The target was a bacterial type II toxin-antitoxin system HigB family toxin.

Target sequence: MHIISYKKIQEFCKKHAGASHSLQHWYRIVKHESFTTFADVKHLFPSADQVGNFVVFNIGGNKYRLIAFIRYPLKRLFIRHILTHDEYNREKWKEDLWFRSSNN

Starting minibinder sequence: NLYLRRELRKTERAIYALFVKLKPIEARQDRVAGRVARSKARNGGKGDPKDVAELAVVDAMVDDVEAQMYPLMFRIMVLEKQIAASQ

The predicted pose of the binder on its target:
């Protein structure tokens, strides 16, 4: 998958240095994969979840969440949010227009 | 609806053009980042100032192209929803 963008990973890791190893590992795996459906994502990442039109990845066990929009025909993955567990649970990320415009 | 499908194709062509434009810029970014990393290894953590400055320029070029992709992708999502609702 072509990942847009690595900059979001860099910015999160500046604030959360402990996330760097896990995010770099996720990035290398996903960069070399060609997902055609969410089933392909779930097979490789069993803890991944489909939430509306977003795919949510567990990073570093349960410490972090990476929220992506995946355009399977384009082989593109757009990183929308990278959050701590607590930030994810506050659900402010659901205010993202990419989430709201596609749900209902 | 022919209008919505034409707008979708136009927007898809626009984002595809950005994907093509980005590819050589990312290749240059990788090369310059490699030079900076090797220079830091030889210079006790300091990169060659010329390569560090070039990396900053290339990073900004990547950021600019990628920033243009987000509104186009969002428009594609909206157009696809409108087409599906019109069937």
């Amino acid at each position: 998958m072509h990942i847009i963008s690595y900059k979001k990973i860099q910015e999160f890791c500046k604030k959360h240095a402990g996330a760097s190893h896990s995010l770099q590992h996720w990035y290398r795996i996903v960069k070399h994969e060609s997902f055609t459906t969410f089933a392909d994502v779930k097979h490789l990442f069993p803890s991944a979840d489909q939430v509306g039109n977003f795919v949510v990845f567990n990073i570093g066990g349960n410490k972090y969440r990476l929220i992506a929009f995946i355009r399977y025909p384009l082989k593109r993955l757009f990183i929308r949010h990278i959050l701590t567990h607590d930030e994810y649970n506050r659900e402010k990320w659901k205010e993202d227009l990419w989430f709201r415009s596609s749900n209902n | 609806n022919l209008y919505l499908r034409r707008e979708l194709r136009k927007t898809e062509r626009a984002i595809y053009a950005l994907f093509v434009k980005l590819k050589p810029i990312e290749a240059r970014q990788d090369r310059v980042a490699g030079r900076v990393a090797r220079s830091k290894a030889r210079n006790g953590g300091k990169g060659d100032p010329k390569d560090v400055a070039e990396l900053a320029v290339v990073d900004a070029m990547v950021d600019d192209v990628e920033a243009q992709m987000y509104p186009l992708m969002f428009r594609i999502m909206v157009l696809e929803k409108q087409i599906a609702a019109s069937q």

All structures and effects on binding described here were predicted by a model, not measured in a laboratory.

Given the first step's binder substitutions, leucine 22 to tyrosine and aspartate 63 to leucine, the model expected greatly diminished binding. Leu22 had only grazed target His2, while Asp63, on the second helix, had formed a salt bridge with target Lys7. Leucine cannot keep that charge pairing, a possible cause, but the variant had no reliable pose to inspect. The starting design remained the current lead.

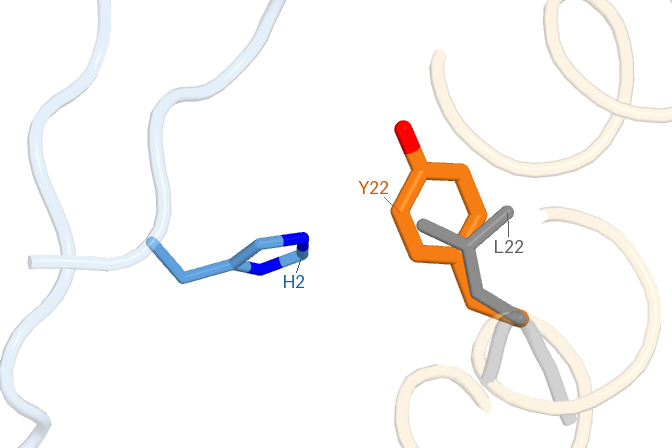
Leucine 22 (gray) to tyrosine (orange), overlaid on the earlier pose beside target His2 (blue). The close-ups each come from a single predicted structure, whose polar contacts are dashed; a bond that most other predictions lack is treated as absent in the text.

With glutamate 12 changed to lysine and phenylalanine 74 to glutamate, the binder was predicted to bind far worse. Glu12 had scarcely reached target Arg71, whereas Phe74 had rested against target Leu97 and Trp98. The model could not place this variant confidently, perhaps because a carboxylate suited that hydrophobic patch poorly.

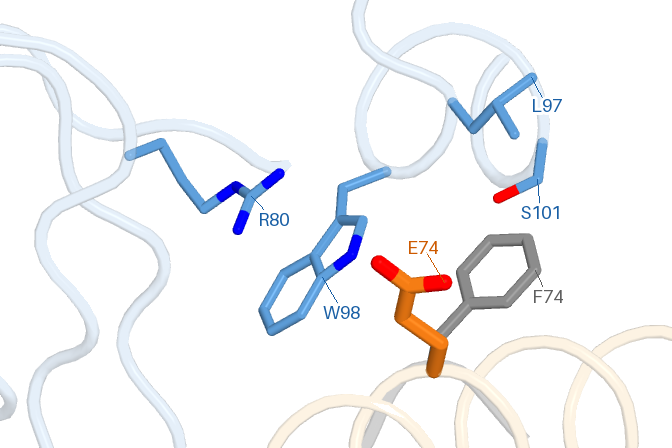
Phenylalanine 74 to glutamate, overlaid on the earlier pose near target Leu97 and Trp98.

The next step changed aspartate 63 to asparagine and glutamate 80 to aspartate, and the computed verdict was destabilizing for binding. Asn63 still lay against target Lys7 but lost the salt bridge, while Asp80 preserved the bridge to target Arg71. The missing charge at position 63 was the likelier cause, although the shorter acid may have contributed.

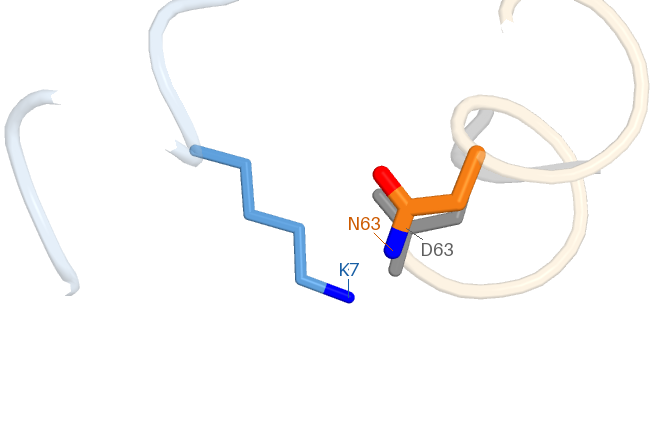
Aspartate 63 to asparagine, beside target Lys7.

The substitutions methionine 73 to aspartate and glutamate 80 to glutamine sharply reduced predicted affinity. Met73 had nestled among target Phe69, Arg71, Phe78 and Trp98, and Glu80 had paired with that arginine. No dependable pose emerged. Burying a charge among aromatic rings and removing a salt bridge could each have been costly.

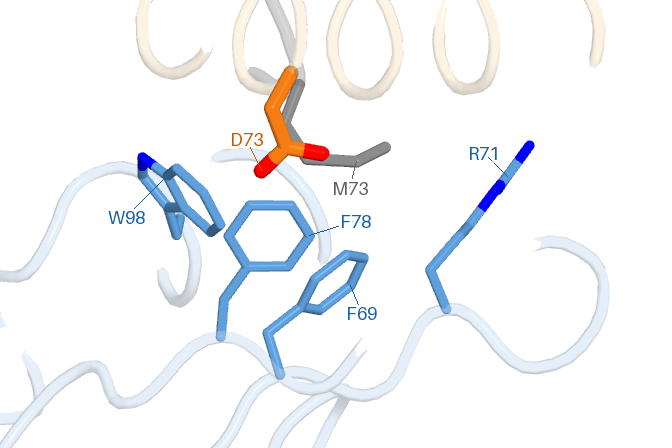
Methionine 73 to aspartate, overlaid on the earlier pose among target Phe69, Arg71, Phe78 and Trp98.

Given phenylalanine 74 to tryptophan and methionine 77 to tyrosine, the model expected much weaker binding. Both original residues had touched target Trp98, with Phe74 also meeting target Leu97 and Met77 target Phe69. The variant's placement was uncertain, but the bulkier rings may have crowded a surface that was already well filled.

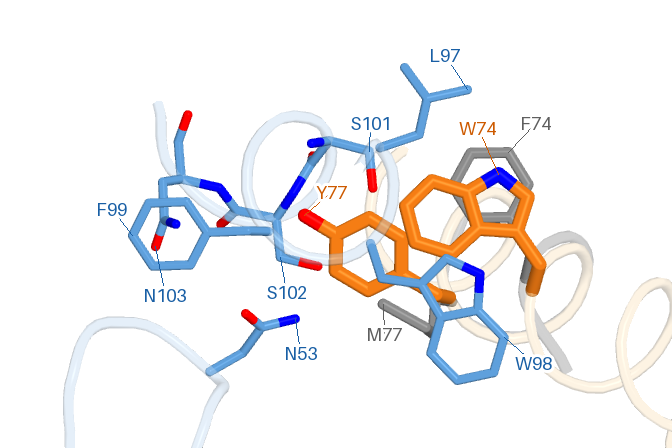
Phenylalanine 74 to tryptophan and methionine 77 to tyrosine, overlaid on the earlier pose near target Leu97 and Trp98.

With isoleucine 15 changed to leucine and glutamate 80 to glutamine, modelled binding was far worse. Ile15 had only brushed target Phe78, and the variant could not be positioned reliably. Both variants carrying Gln80 had now fared badly, suggesting that the bridge to target Arg71 mattered, though neither tested it alone.

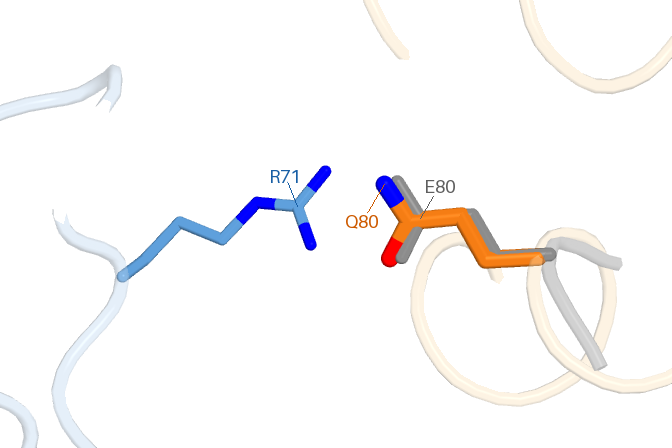
Glutamate 80 to glutamine, overlaid on the earlier pose beside target Arg71.

For methionine 69 to alanine with tyrosine 70 to glutamate, the computed verdict was stabilizing for binding. Tyr70 had lain against target Ile4, Phe78 and Trp98. Glu70 kept the aromatic contacts and added salt bridges to target Lys8 and Arg80, apparently suiting a spot where hydrophobic surface bordered positive charge. Ala69 gave up methionine's faint contacts with target Ile4 and Phe78, while binder Phe19 now reached Ile4. Both substitutions were carried into the current lead.

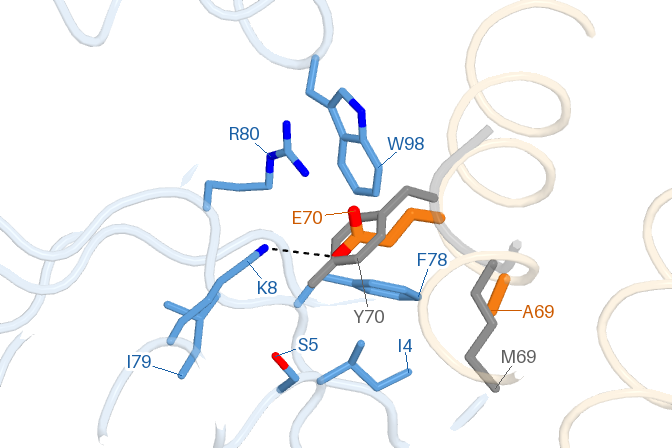
Tyrosine 70 to glutamate and methionine 69 to alanine, with target Ile4, Lys8, Phe78, Arg80 and Trp98.

The substitutions phenylalanine 19 to tyrosine and alanine 27 to arginine greatly reduced predicted affinity. Phe19, on the first helix, had leaned on target Ile4 and Arg76, while Ala27 had made no lasting contact. Without a trustworthy pose, the effects of the added hydroxyl and the large new cation could not be separated.

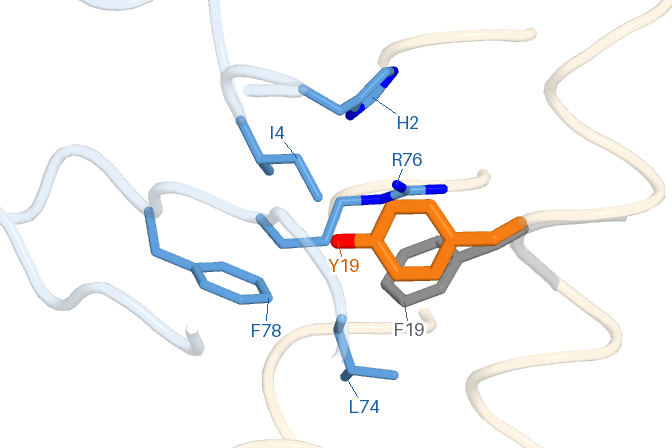
Phenylalanine 19 to tyrosine, overlaid on the earlier pose near target His2, Ile4 and Arg76.

Given glutamate 70 to aspartate and lysine 81 to arginine, the model expected severely diminished binding. Both charges were conserved, yet no convincing complex formed. Aspartate may have been too short to bridge target Lys8 and Arg80, or arginine may have disrupted the hydrogen bonds that Lys81 had made to the backbone of target Ser101 and Asn104.

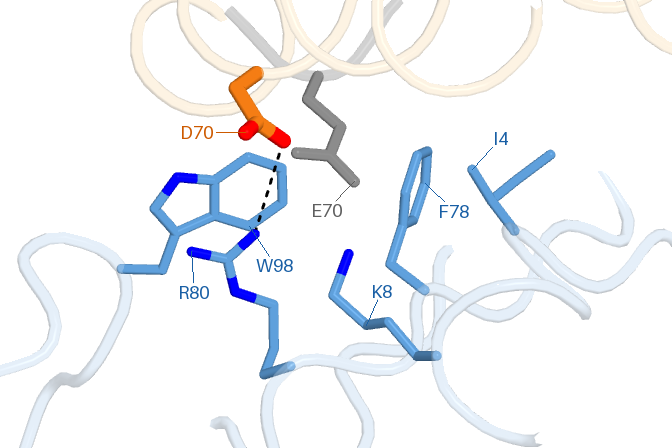
Glutamate 70 to aspartate, with target Lys8, Phe78, Arg80 and Trp98.

With glutamate 70 changed to leucine and methionine 77 to isoleucine, the binder was predicted to bind much worse. Its pose was unresolved, but leucine could not have supplied the salt bridges to target Lys8 and Arg80. Branched isoleucine may also have fitted target Phe69 and Trp98 less readily than flexible methionine.

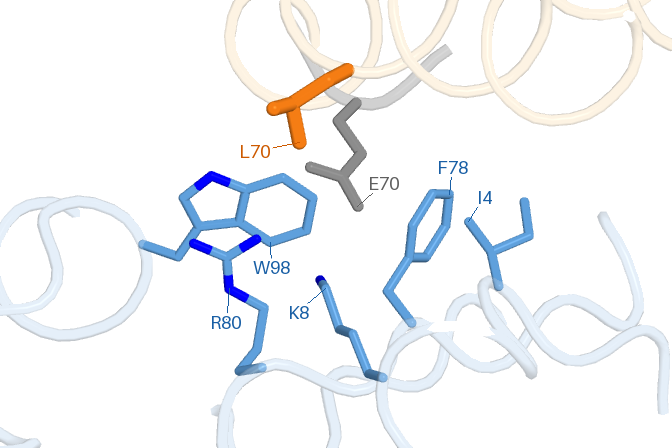
Glutamate 70 to leucine, overlaid on the earlier pose near target Lys8, Phe78, Arg80 and Trp98.

The step combining phenylalanine 19 to glutamate with methionine 73 to tryptophan was computed to be strongly destabilizing for binding. The model found no secure placement. Glutamate probably matched target Ile4 less well than the ring had, and tryptophan may have overfilled methionine's space among target Phe69, Arg71, Phe78 and Trp98.

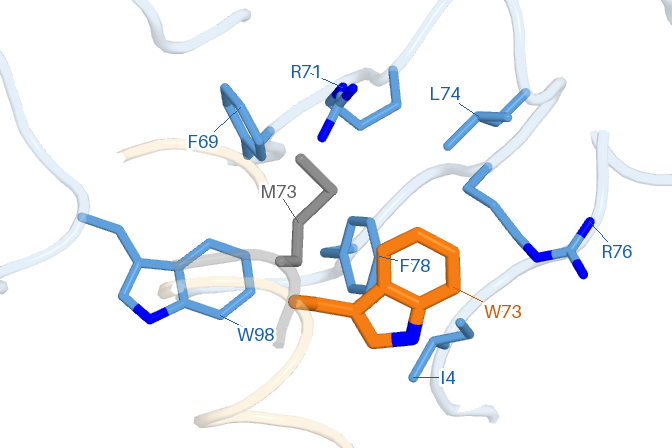
Methionine 73 to tryptophan, among target Phe69, Arg71, Phe78 and Trp98.

The substitutions tyrosine 16 to alanine and proline 71 to alanine enhanced predicted affinity. Neither position engaged the target steadily before or after, so contacts did not explain the gain. Proline interrupts helical hydrogen bonding, and its removal may have steadied the second helix, but that change was not isolated. This variant became the current lead.

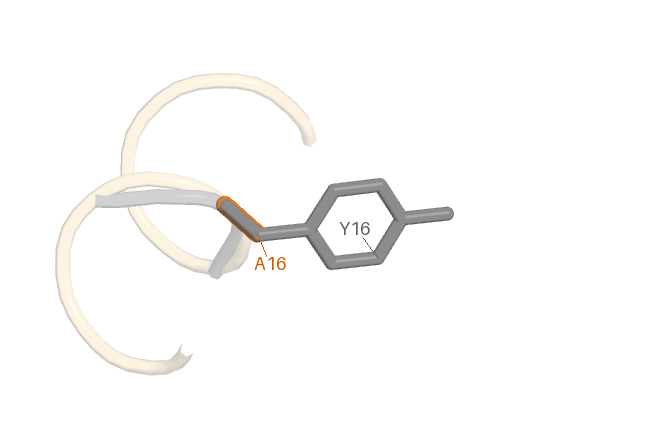
Tyrosine 16 to alanine, with no target residue near enough to show.

Given phenylalanine 19 to tyrosine and alanine 69 to isoleucine, the model expected improved binding. Tyr19 retained the contacts with target Ile4 and Arg76 and added His2. Where Ala69 had hardly reached target Phe78, Ile69 fitted against both it and Ile4, plausibly filling a hydrophobic gap. Tyr19 was thus tolerated here, suggesting that its earlier poor showing involved binder Arg27 or the different background. Both substitutions joined the current lead.

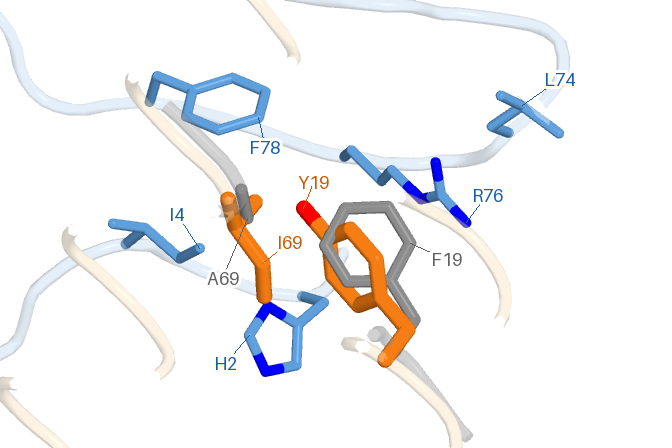
Phenylalanine 19 to tyrosine and alanine 69 to isoleucine, with target His2, Ile4, Arg76 and Phe78.

With alanine 16 changed to leucine and glutamate 66 to lysine, modelled binding was far worse. Ala16 had skimmed target Arg76, and Glu66 had rested on target Ile4. No reliable pose was obtained. Lysine may have been repelled by this basic face of the target, or leucine may have been too bulky.

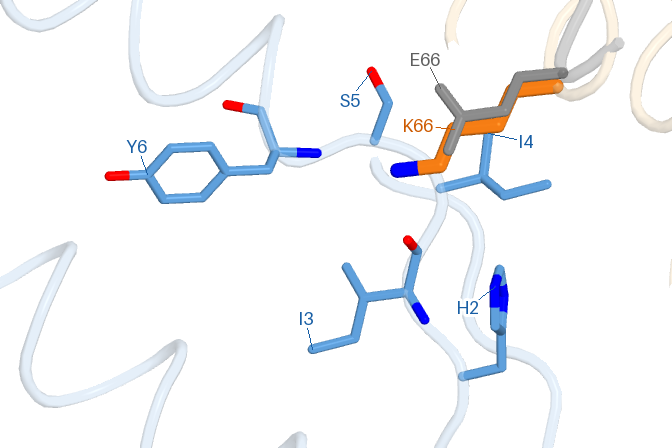
Glutamate 66 to lysine, overlaid on the earlier pose near target Ile3, Ile4 and Ser5.

For alanine 16 to threonine with glutamate 80 to lysine, the computed verdict was destabilizing for binding. Thr16 stayed at the fringe of target Arg76, but Lys80 put a positive charge beside target Arg71 in place of a salt bridge. Binder Glu12 now paired with that arginine, perhaps explaining why the loss was milder than with the Gln80 variants. Binder Glu26 and Ile69 also lost their packing against target His2 and Ile4, respectively.

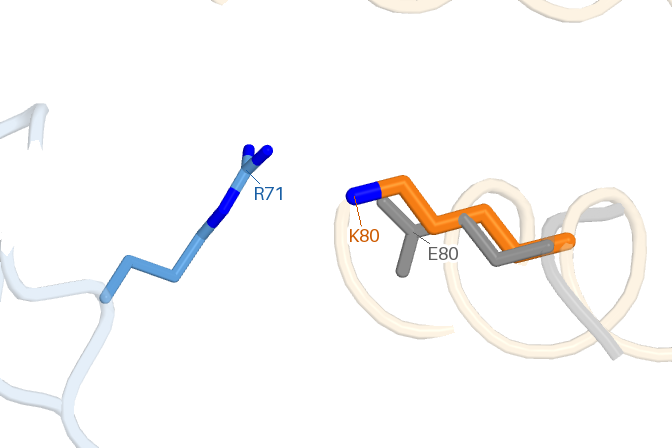
Glutamate 80 to lysine, beside target Arg71.

The substitutions glutamate 26 to alanine and glutamate 66 to isoleucine greatly reduced predicted affinity. Ala26 lost the hydrogen bond and packing with target His2, while Ile66 still met target Ile4. Binder Tyr19 gained a hydrogen bond to target Arg76 but left His2, and binder Ile69 and Glu70 no longer lay against Ile4. Losing the hold on His2 may have loosened this region, although Ile66 could also have displaced its neighbours.

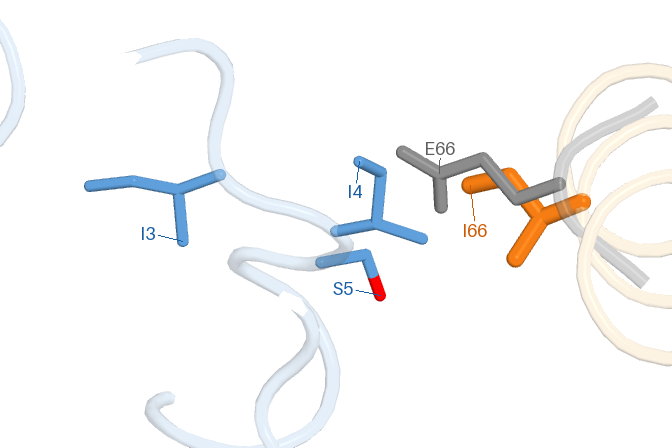
Glutamate 66 to isoleucine, with target Ile3, Ile4 and Ser5.

The best design overall carried tyrosine 16 to alanine, phenylalanine 19 to tyrosine, methionine 69 to isoleucine, tyrosine 70 to glutamate and proline 71 to alanine. Its interface was confidently modelled, and it was predicted to bind far better than the starting design.

Final sequence: NLYLRRELRKTERAIAALYVKLKPIEARQDRVAGRVARSKARNGGKGDPKDVAELAVVDAMVDDVEAQIEALMFRIMVLEKQIAASQ

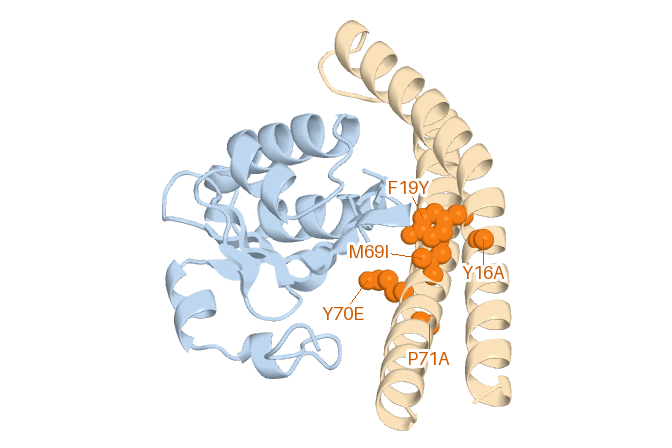
The final complex, with the target in pale blue, the binder in pale orange and side chains that differ from the start as orange spheres.

The predictions favored a closely fitted hydrophobic centre bordered by acids. In the centre, binder Ile69, Met73, Phe74 and Met77 covered target Ile4, Phe69, Phe78, Leu97 and Trp98. Around them, binder Asp63 paired with target Lys7, Glu70 with target Lys8 and Arg80, and Glu80 with target Arg71, while Glu66 rested on target Ile4. On the first helix, the favored designs kept an aromatic ring at position 19 against target Ile4 and Arg76, and Glu26 as a hydrogen-bond partner for target His2. Alanines at binder positions 16 and 71 were favored together, possibly for indirect reasons.

Because every step paired two substitutions, these preferences remained inferences. Within that limit, the predictions argued against neutralizing or reversing the interface acids, shortening Glu70, putting acids at binder positions 19, 73 or 74, and placing larger rings at 73, 74 or 77.